The binder covered a mostly helical patch on a c-type cytochrome from Anaeromyxobacter. Two helical stretches and their neighboring loops offered valine, proline, alanine, methionine and phenylalanine for nonpolar contact, with lysines among them that could pair with acidic side chains. The binder was an antibody Fv.

Target sequence, possibly one domain of the protein: MKRLALALALLATAAVARADEAPALFSQKCAVCHGKDGKGTPAGQKMGAKDLTALKLSHEDLVKDISNGQGKMPAFKGKLTDAQIESLAKYVKGGLK

Starting design: VH: QVQLQQSGAELVKPGASVKISCKASGVLSLLVLINWVKQRPGKGLEWIGQIDLEDGDTNYNGKFKGKATLTADKSSSTAYMQLSSLSSEDSAVYFCARFELSDGIVVYYYWGQGTSVTVSS VL: DIQMTQTTSSLSASLGDRVTISCRASQDNGFGANWYQQKPDGTVKLLIYYTDILHSGVPSRFSGSGSGTDYSLTISNLEQEDIATYFCQQETSSSRTFGGGTKLEIK

Predicted complex (target, then binder):
Amino acid sequence: MKRLALALALLATAAVARADEAPALFSQKCAVCHGKDGKGTPAGQKMGAKDLTALKLSHEDLVKDISNGQGKMPAFKGKLTDAQIESLAKYVKGGLK
Amino acid sequence: QVQLQQSGAELVKPGASVKISCKASGVLSLLVLINWVKQRPGKGLEWIGQIDLEDGDTNYNGKFKGKATLTADKSSSTAYMQLSSLSSEDSAVYFCARFELSDGIVVYYYWGQGTSVTVSS
Amino acid sequence: DIQMTQTTSSLSASLGDRVTISCRASQDNGFGANWYQQKPDGTVKLLIYYTDILHSGVPSRFSGSGSGTDYSLTISNLEQEDIATYFCQQETSSSRTFGGGTKLEIK
């Protein structure tokens, strides 16, 4: 029982640490097209990026779009971990906060 | 290193036209945009227009419509700007600047060395 | 078009100083601002794009900040090679407008 509890605590800690990195990851990988505020950039507009602050997608649809790409947006499956993609989708869904 | 090679200095007469080239050596990416910028002596930077190397789409500063014409040859990675009906106000250094977005989402934005155009009667 | 104002046309500072250059847009275009360096020999480089993103290869002593219509470029630990004119710029999908520039000199 104590050894199982320690393993569960370590997994929870790892998940929280990855969630804390979503703003930095978004700035590094997404903001060049979407802007730090999600309203887009001239480069992103050339590639068909939409205003993320007006977007009405579910969390699951955001995960799919980030994973598989959308139009000229590159796919991030295999380039980011599933946990990173989930945290980005949550970050976008939460209003980039 | 990506190198932008602009064509050499031009000395031209009023009313003539000039065509400036901007050649890049490098790998194509998700997006490549060539901007053109004018700088008169003692003045700031003035954006002329932009051309998308992928589809040839152009955007111009309204001040330069009818003055500047932007074209590109995708196969040679060369952009061109033609300036028409030259007057003394067109005497300046003209820069090209290449905005590139790689598929790794890395931004590269490099300026050419500039091309001096002198309009002299 | 958006007008970009750099009210300080020239600035003198000492080596090692922290220098801040200001820029104001006539309106918020929603995309932030870029910063360029023009050396005395005429060469131009991008320093900062979209307000605070450092361009590849630019020293970390350069940083950008701002929001809305007010933007700043900060140089910490000023070095001799930082003698240049600094331009802010805003862009939209159809236009790019530069500030008038701020010339930085070493005392």
């Amino acid at each position: 029982m104590k050894r199982l509890a320690l393993a569960l605590a370590l997994l929870a800690t790892a998940a929280v640490a990855r969630a804390d990195e979503a703003p930095a990851l978004f700035s590094q990988k997404c903001a060049v097209c979407h802007g730090k505020d999600g309203k887009g950039t001239p480069a992103g507009q050339k590639m068909g990026a939409k205003d993320l602050t007006a977007l009405k997608l579910s969390h699951e649809d955001l995960v799919k779009d980030i994973s598989n790409g959308q139009g000229k947006m590159p796919a991030f499956k295999g380039k980011l971990t599933d946990a990173q993609i989930e945290s980005l989708a949550k970050y976008v869904k939460g209003g980039l906060k | 290193q990506v190198q932008l090679q602009q064509s050499g200095a031009e000395l031209v007469k009023p009313g003539a036209s000039v065509k400036i080239s901007c050649k890049a050596s490098g790998v194509l990416s998700l997006l490549v945009l060539i901007n053109w910028v004018k700088q008169r002596p003692g003045k700031g930077l003035e954006w002329i227009g932009q051309i998308d190397l992928e589809d040839g789409d152009t955007n111009y500063n309204g001040k330069f419509k009818g003055k500047a014409t932007l074209t590109a040859d995708k196969s040679s990675s060369t952009a061109y700007m033609q300036l028409s009906s030259l007057s003394s106000e067109d005497s300046a250094v003209y820069f090209c600047a290449r905005f590139e977005l790689s598929d790794g989402i890395v931004v590269y934005y490099y300026w050419g060395q500039g091309t001096s155009v002198t309009v002299s009667s | 078009d958006i007008q970009m104002t750099q009210t300080t046309s020239s600035l003198s500072a000492s080596l090692g100083d922290r220098v801040t250059i200001s820029c104001r847009a006539s309106q918020d275009n929603g995309f932030g601002a870029n910063w360029y360096q023009q050396k005395p020999d005429g060469t131009v480089k991008l320093l900062i794009y979209y307000t605070d993103i450092l361009h590849s290869g630019v020293p970390s002593r350069f940083s950008g900040s701002g929001s809305g219509t007010d933007y700043s470029l900060t140089i910490s630990n000023l070095e001799q090679e930082d003698i240049a004119t600094y331009f802010c710029q805003q862009e939209t999908s159809s236009s790019r407008t530069f500030g008038g520039g701020t010339k930085l000199e070493i005392k």

Binder residues carry H: for the heavy chain or L: for the light chain, and residues without a prefix belong to the target. Numbering runs sequentially along each chain, following no antibody scheme. All structures and outcomes here were computed, and none was measured in an experiment.

At the start, H:Leu30, H:Leu31 and H:Leu33 in CDR-H1 together covered Ala43, Lys46, Met47 and Pro74, while H:Asp52 and H:Asp57 in CDR-H2 formed salt bridges with Lys46. CDR-H3 laid hydrophobic side chains against Lys29, Val32, Ala43, Pro74 and Phe76. The light chain covered the loop at Gly40 and Thr41, reached Val32 and Pro42, and paired L:Asp52 with Lys36. In each trial, a script made one or more swaps in the best design so far, the incumbent.

Trial 1 combined H:Leu31→Phe, H:Asp103→Gly and L:Tyr49→Trp, and the predicted effect was strongly unfavorable for binding. H:Leu31 had rested against Ala43, Lys46 and Met47, H:Asp103 in CDR-H3 had only grazed Lys79, and the framework residue L:Tyr49 had lacked a consistent partner. The variant could not be placed reliably on the target, so there were no new contacts to interpret. Crowding by larger rings or a loop loosened by glycine could have been responsible.

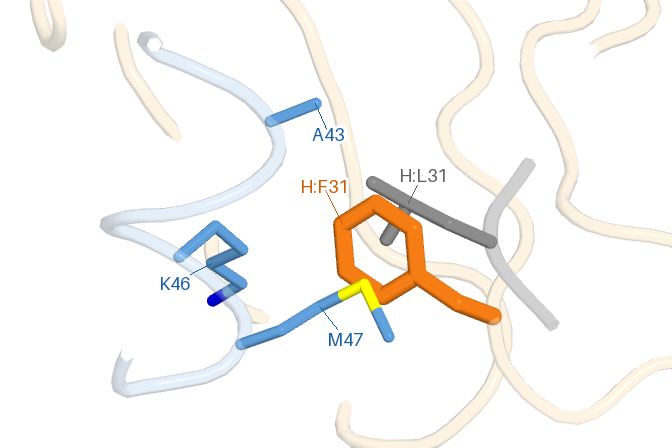
H:Leu31→Phe beside Ala43, Lys46 and Met47, with the old side chain in gray, the new one in orange and target residues in blue. Throughout, dashed lines are the polar contacts of just the one model drawn; the text goes by what most predictions agree on, which may be fewer bonds.

After trial 2 made H:Ile105→Val, L:Gly30→Arg and L:Phe31→Tyr, predicted binding was about unchanged, and the starting design stayed. In CDR-H3, the shorter valine kept Pro74 and Phe76 but lost Lys29. In CDR-L1, where glycine had merely brushed Asp37, arginine formed a salt bridge with it, lay against Lys39 and hydrogen-bonded to the Gly40 backbone. The tyrosine kept Thr41 and Pro42, left Gly40 and hydrogen-bonded to Gln45. Gains and losses may have canceled.

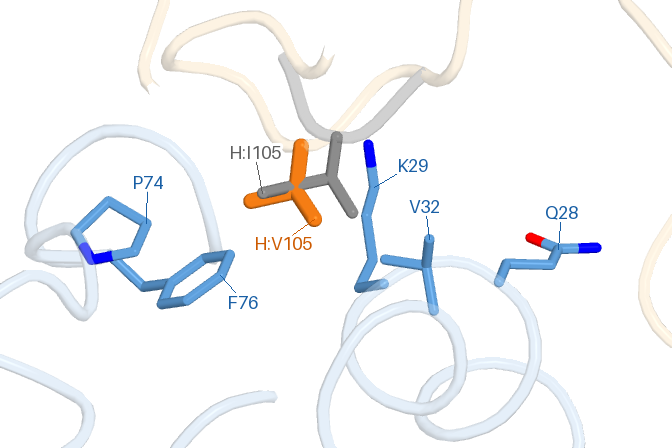
H:Ile105→Val with Gln28, Lys29, Val32, Pro74 and Phe76.

The trial 3 variant, carrying H:Leu101→Ile, H:Ile105→Leu and L:Ser93→Pro, was expected to bind more strongly than the incumbent and replaced it. In CDR-H3, H:Ile101 stayed on Val32, while H:Leu105 kept Lys29 and Phe76 and exchanged Pro74 for Val32. In CDR-L3, serine had only skimmed Pro42 and Gln45, whereas proline settled against Pro42 and Lys46. Elsewhere, H:Leu30 lost Met47, H:Leu31 lost Lys46 and L:Phe31 lost Gly40. Proline may have helped by adding nonpolar surface and stiffening its loop, but the credit could not be divided among the three swaps.

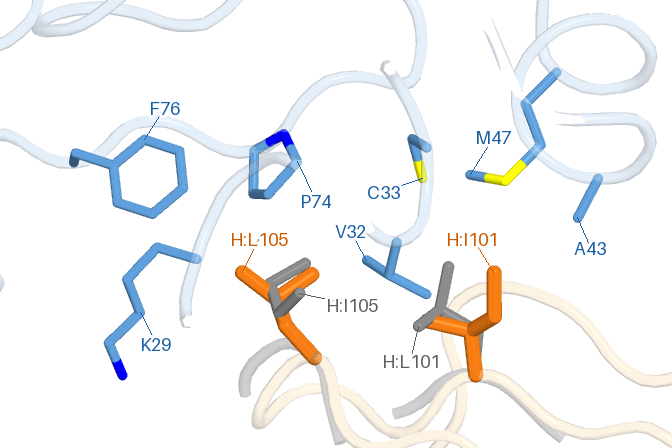
H:Ile105→Leu and H:Leu101→Ile amid target residues including Lys29, Val32, Pro74 and Phe76.

Trial 4 tried L:Pro93→Tyr alone, and the variant was predicted to bind worse. Tyrosine kept Lys46 but moved from Pro42 to Gln45. H:Leu105 lost Val32, and neither a new salt bridge from H:Asp55 to Lys46 nor the return of L:Phe31 to Gly40 compensated. The compact, rigid proline apparently suited this spot better than a large aromatic ring.

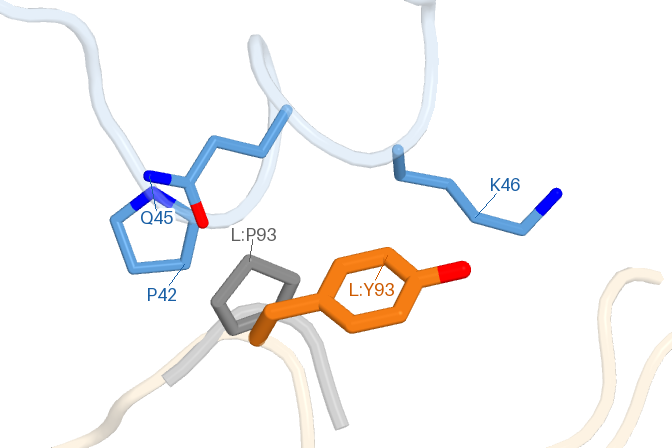
L:Pro93→Tyr beside Pro42, Gln45 and Lys46.

Introduced together in trial 5, H:Ile101→Val, L:Phe31→Tyr and L:Asp52→Asn gave a computed affinity that was severely compromised. Valine, a carbon shorter, no longer held Val32. In CDR-L2, neutral asparagine reduced the Lys36 salt bridge to a faint touch. Tyrosine stayed on Thr41 and Pro42 and hydrogen-bonded to Gln45, while H:Leu105 shifted from Lys29 to Pro74. Losing hydrophobic contact and charge pairing at once plausibly explained the size of the drop.

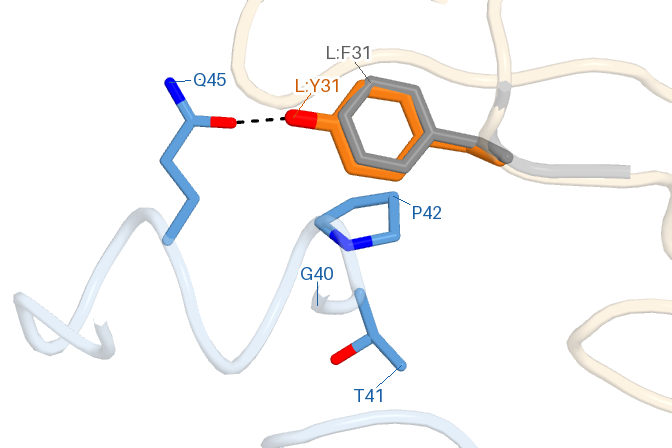
L:Phe31→Tyr with Gly40, Thr41, Pro42 and Gln45.

Swapped into the incumbent by itself in trial 6, L:Phe31→Tyr impaired modelled binding. Phenylalanine had lain against Thr41, Pro42 and Gln45. Tyrosine covered Gly40, Thr41 and Pro42 and again hydrogen-bonded to Gln45, while H:Leu105 lost Val32. A hydroxyl must give up water to bond at an interface, and here the exchange may not have paid. If so, the other swaps or the different background in trial 2 had masked that cost.

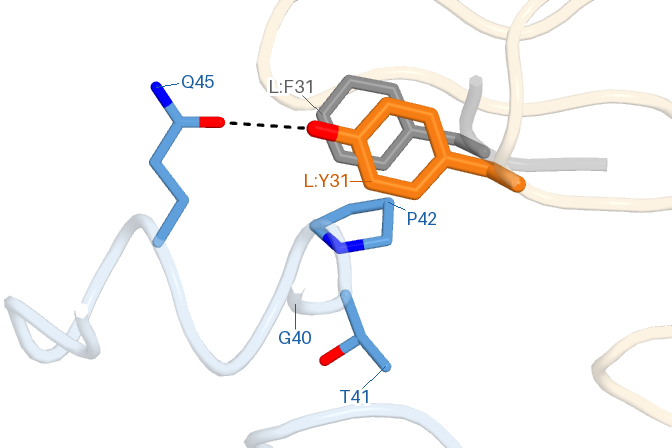
L:Phe31→Tyr next to the Gly40 to Pro42 stretch and Gln45.

Trial 7 paired H:Leu30→Ser with H:Ile101→Val, to unfavorable effect on predicted binding. The small, polar serine gave up the leucine's contact with Pro74, and valine sat against Met47 instead of Val32. The interface also rearranged. H:Leu31 reached Lys46 and L:Tyr49 engaged Thr41 and the Ala43 backbone, but Lys46 lost its packing with H:Asp52 and its salt bridge with H:Asp57, and H:Leu105 left Lys29. Trimming these hydrophobic side chains may have let the binder settle less well.

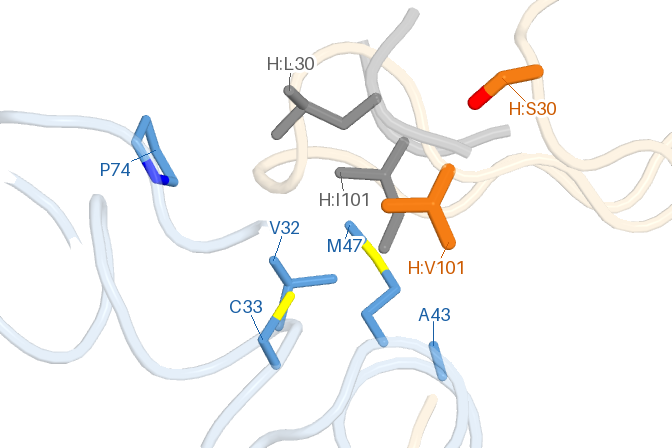
H:Ile101→Val and H:Leu30→Ser with Val32, Cys33, Ala43, Met47 and Pro74.

After H:Leu105→Trp and L:Pro93→Ile in trial 8, computed binding was sharply reduced. Tryptophan kept Phe76 but abandoned Lys29 and Val32 for Pro74 and Lys79. Isoleucine met only Gln45, where proline had met Pro42 and Lys46, and L:Phe31 regained Gly40. The indole may have been too bulky for the leucine's place, though the loss of proline could also have contributed.

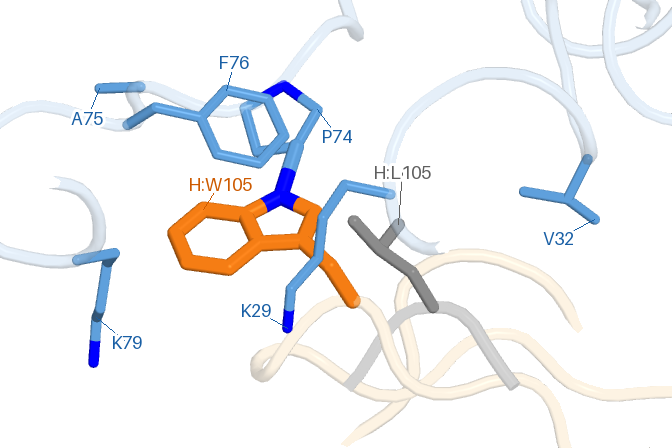
H:Leu105→Trp among Lys29, Val32, Pro74, Ala75, Phe76 and Lys79.

The trial 9 variant, with L:Phe31→Leu and L:Tyr50→Val, was expected to bind far more weakly than the incumbent. Both rings, in CDR-L1 and CDR-L2 respectively, had covered Thr41 and Pro42. Leucine lost Thr41, valine lost Pro42, and L:Pro93 also came away from Pro42. In the heavy chain, H:Leu31 gained Lys46 and H:Leu105 traded Val32 for Pro74. This stretch of target seemed to favor broad aromatic faces, which stack well against proline.

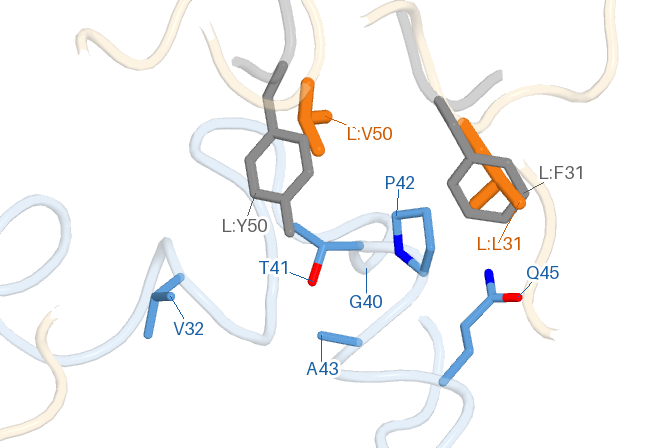
L:Phe31→Leu and L:Tyr50→Val with target residues including Val32, Thr41, Pro42 and Gln45.

Trial 10 made the single swap L:Arg96→Ala, and this variant was predicted to bind better, becoming the incumbent. Neither side chain at this CDR-L3 position touched the target consistently. H:Asp52 even lost its salt bridge with Lys46, and H:Leu105 lost Val32, so the contacts did not explain the gain. Removing a positive charge from a binder facing a lysine-rich surface was one possible reason.

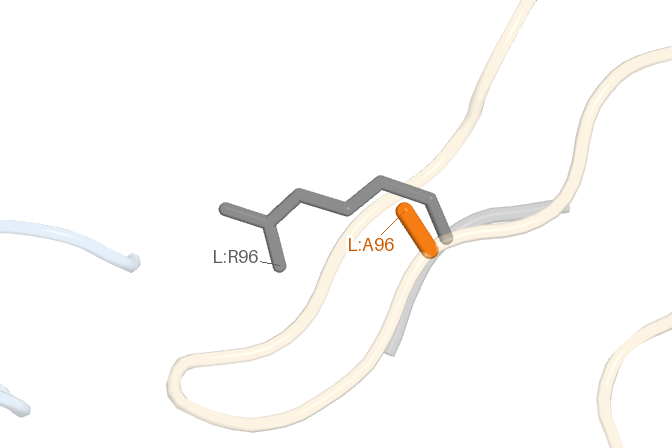
L:Arg96→Ala, with no target residue near enough to be drawn.

Introduced in trial 11, H:Gln50→Asn left the modelled affinity essentially conserved and was not adopted. This CDR-H2 glutamine had just reached Lys46, and the shorter amide made no lasting contact. So marginal an interaction probably contributed little.

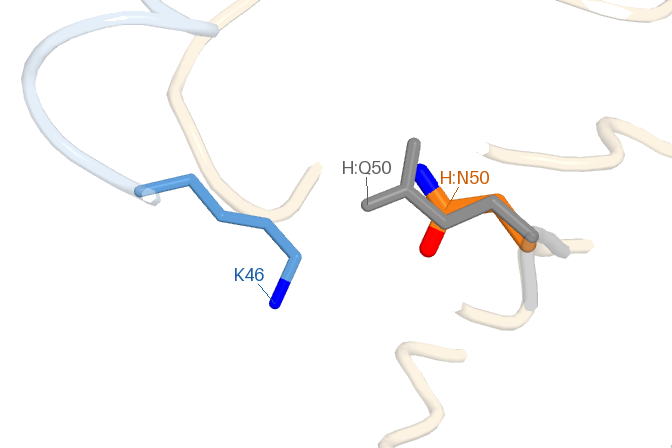
H:Gln50→Asn shown with Lys46.

Placed in the incumbent in trial 12, L:Phe31→Tyr and L:Pro93→Tyr weakened predicted binding. L:Tyr31 again added Gly40 and a hydrogen bond to Gln45. L:Tyr93 retained Pro42 and Gln45, both of which proline touched in this incumbent, but lost Lys46. Each swap had been unfavorable alone, and combining them brought no rescue.

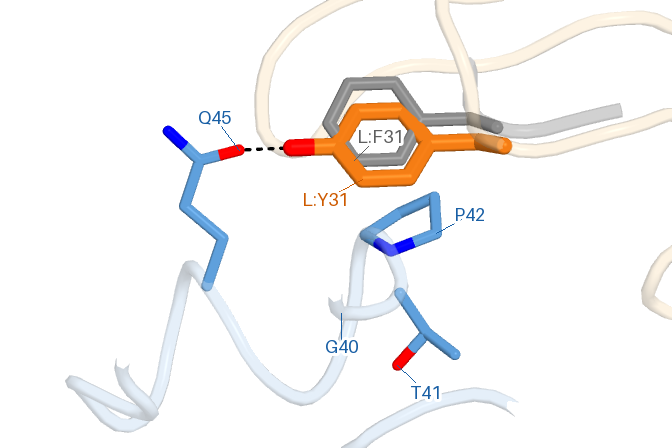
L:Phe31→Tyr alongside Gly40, Thr41, Pro42 and Gln45.

Trial 13 joined H:Asp57→Trp with L:Tyr50→Met, and the computed effect on binding was unfavorable. Tryptophan lay against Lys46 but could not pair with its charge, although H:Asp52 resumed that role. Methionine kept Thr41 while dropping the tyrosine's contacts with Val32 and Pro42. H:Leu33 also lost Lys46, and L:Phe31 lost Thr41 and Gln45. The missing carboxylate, the missing tyrosine ring or both could have been the cause.

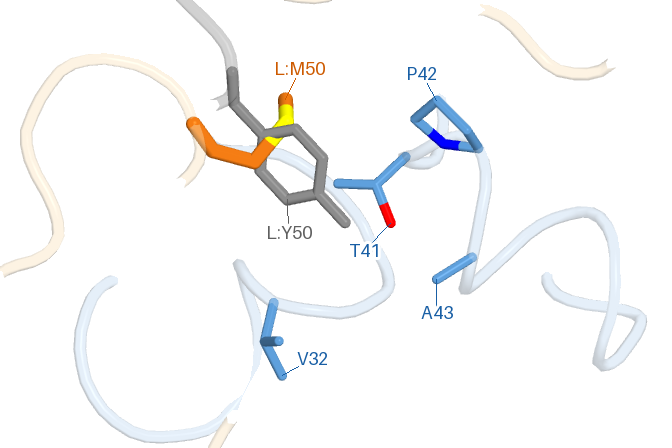
L:Tyr50→Met near Val32, Thr41, Pro42 and Ala43.

After H:Tyr109→Glu and L:Ile53→Asn in trial 14, predicted binding improved, and both swaps were carried forward. H:Tyr109 in CDR-H3 had no stable target partner, and neither did its replacement. In CDR-L2, isoleucine had leaned on Lys36, which asparagine only grazed. Again the contacts offered no explanation. Added negative charge may have suited the nearby target lysines, but neither swap was tested alone.

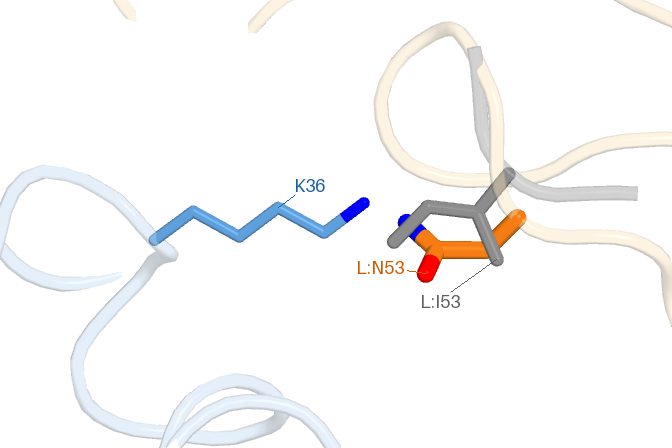
L:Ile53→Asn beside Lys36.

The trial 15 variant, bearing H:Phe99→Leu and H:Ile101→Val, was expected to show weaker binding than the incumbent. In CDR-H3, leucine lost the ring's contact with Ala43, and valine again left Val32 for Met47. Around them, H:Leu30 gained Met47, H:Leu31 replaced H:Leu33 against Lys46, and H:Leu105 moved from Lys29 to Pro74. The smaller side chains probably filled the space over Val32 and Ala43 less well.

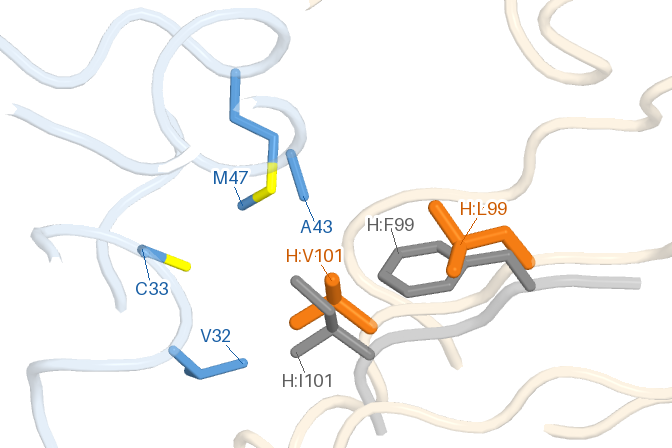
H:Ile101→Val and H:Phe99→Leu with Val32, Cys33, Ala43 and Met47.

Trial 16 tried L:Thr92→Ser, and the variant was predicted to bind about the same, so the incumbent stayed. Both side chains at this CDR-L3 position only brushed Pro42, suggesting that the threonine's methyl group mattered little.

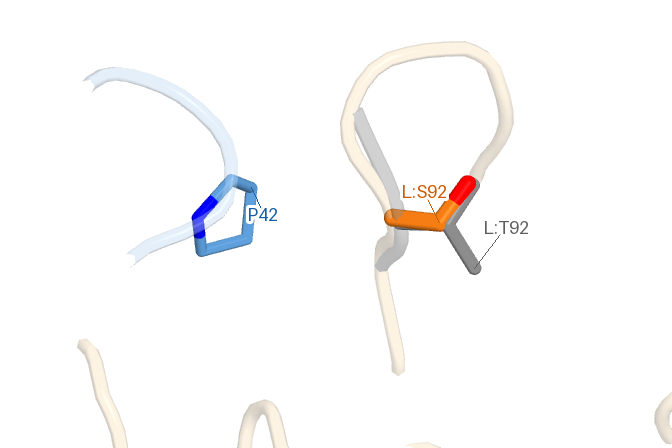
L:Thr92→Ser next to Pro42.

The best design overall was that of trial 14, with a confidently modelled interface and predicted binding far better than at the start. It carried H:Leu101→Ile, H:Ile105→Leu, H:Tyr109→Glu, L:Ile53→Asn, L:Ser93→Pro and L:Arg96→Ala.

Final design: VH: QVQLQQSGAELVKPGASVKISCKASGVLSLLVLINWVKQRPGKGLEWIGQIDLEDGDTNYNGKFKGKATLTADKSSSTAYMQLSSLSSEDSAVYFCARFEISDGLVVYEYWGQGTSVTVSS VL: DIQMTQTTSSLSASLGDRVTISCRASQDNGFGANWYQQKPDGTVKLLIYYTDNLHSGVPSRFSGSGSGTDYSLTISNLEQEDIATYFCQQETPSSATFGGGTKLEIK

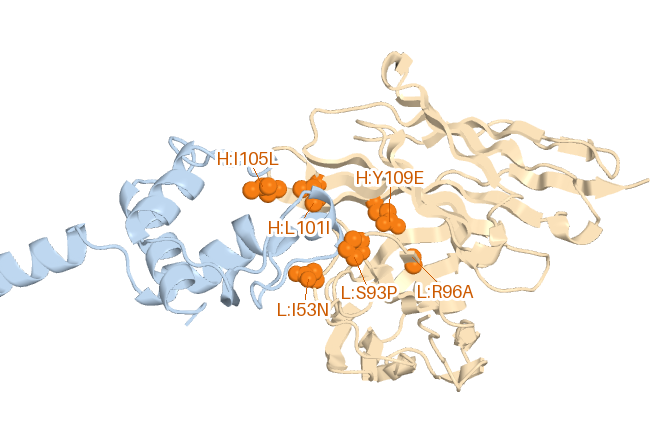
The whole final complex, with the target in pale blue, the binder in pale orange and side chains that differ from the start as orange spheres.

For this target, the predictions favored closely fitted hydrophobic side chains in the heavy chain: H:Phe99 on Ala43, H:Ile101 on Val32 and H:Leu105 on Lys29 and Phe76, with the CDR-H1 leucines over Ala43, Lys46, Met47 and Pro74. In the light chain, they favored aromatic L:Phe31 and L:Tyr50 over Thr41 and Pro42, and compact L:Pro93 against Pro42, Gln45 and Lys46. The acids H:Asp57 and L:Asp52 answered Lys46 and Lys36. Away from direct contact, alanine was preferred to L:Arg96, and a more negative binder may have helped generally.

The clearest swaps to avoid, each tested alone, were tyrosine in place of L:Phe31 or L:Pro93. The predictions also disfavored combinations that shrank H:Leu30, H:Phe99, H:Ile101 or the light-chain aromatics, enlarged H:Leu31 or H:Leu105, or removed the salt-bridging acids, although individual blame there remained uncertain.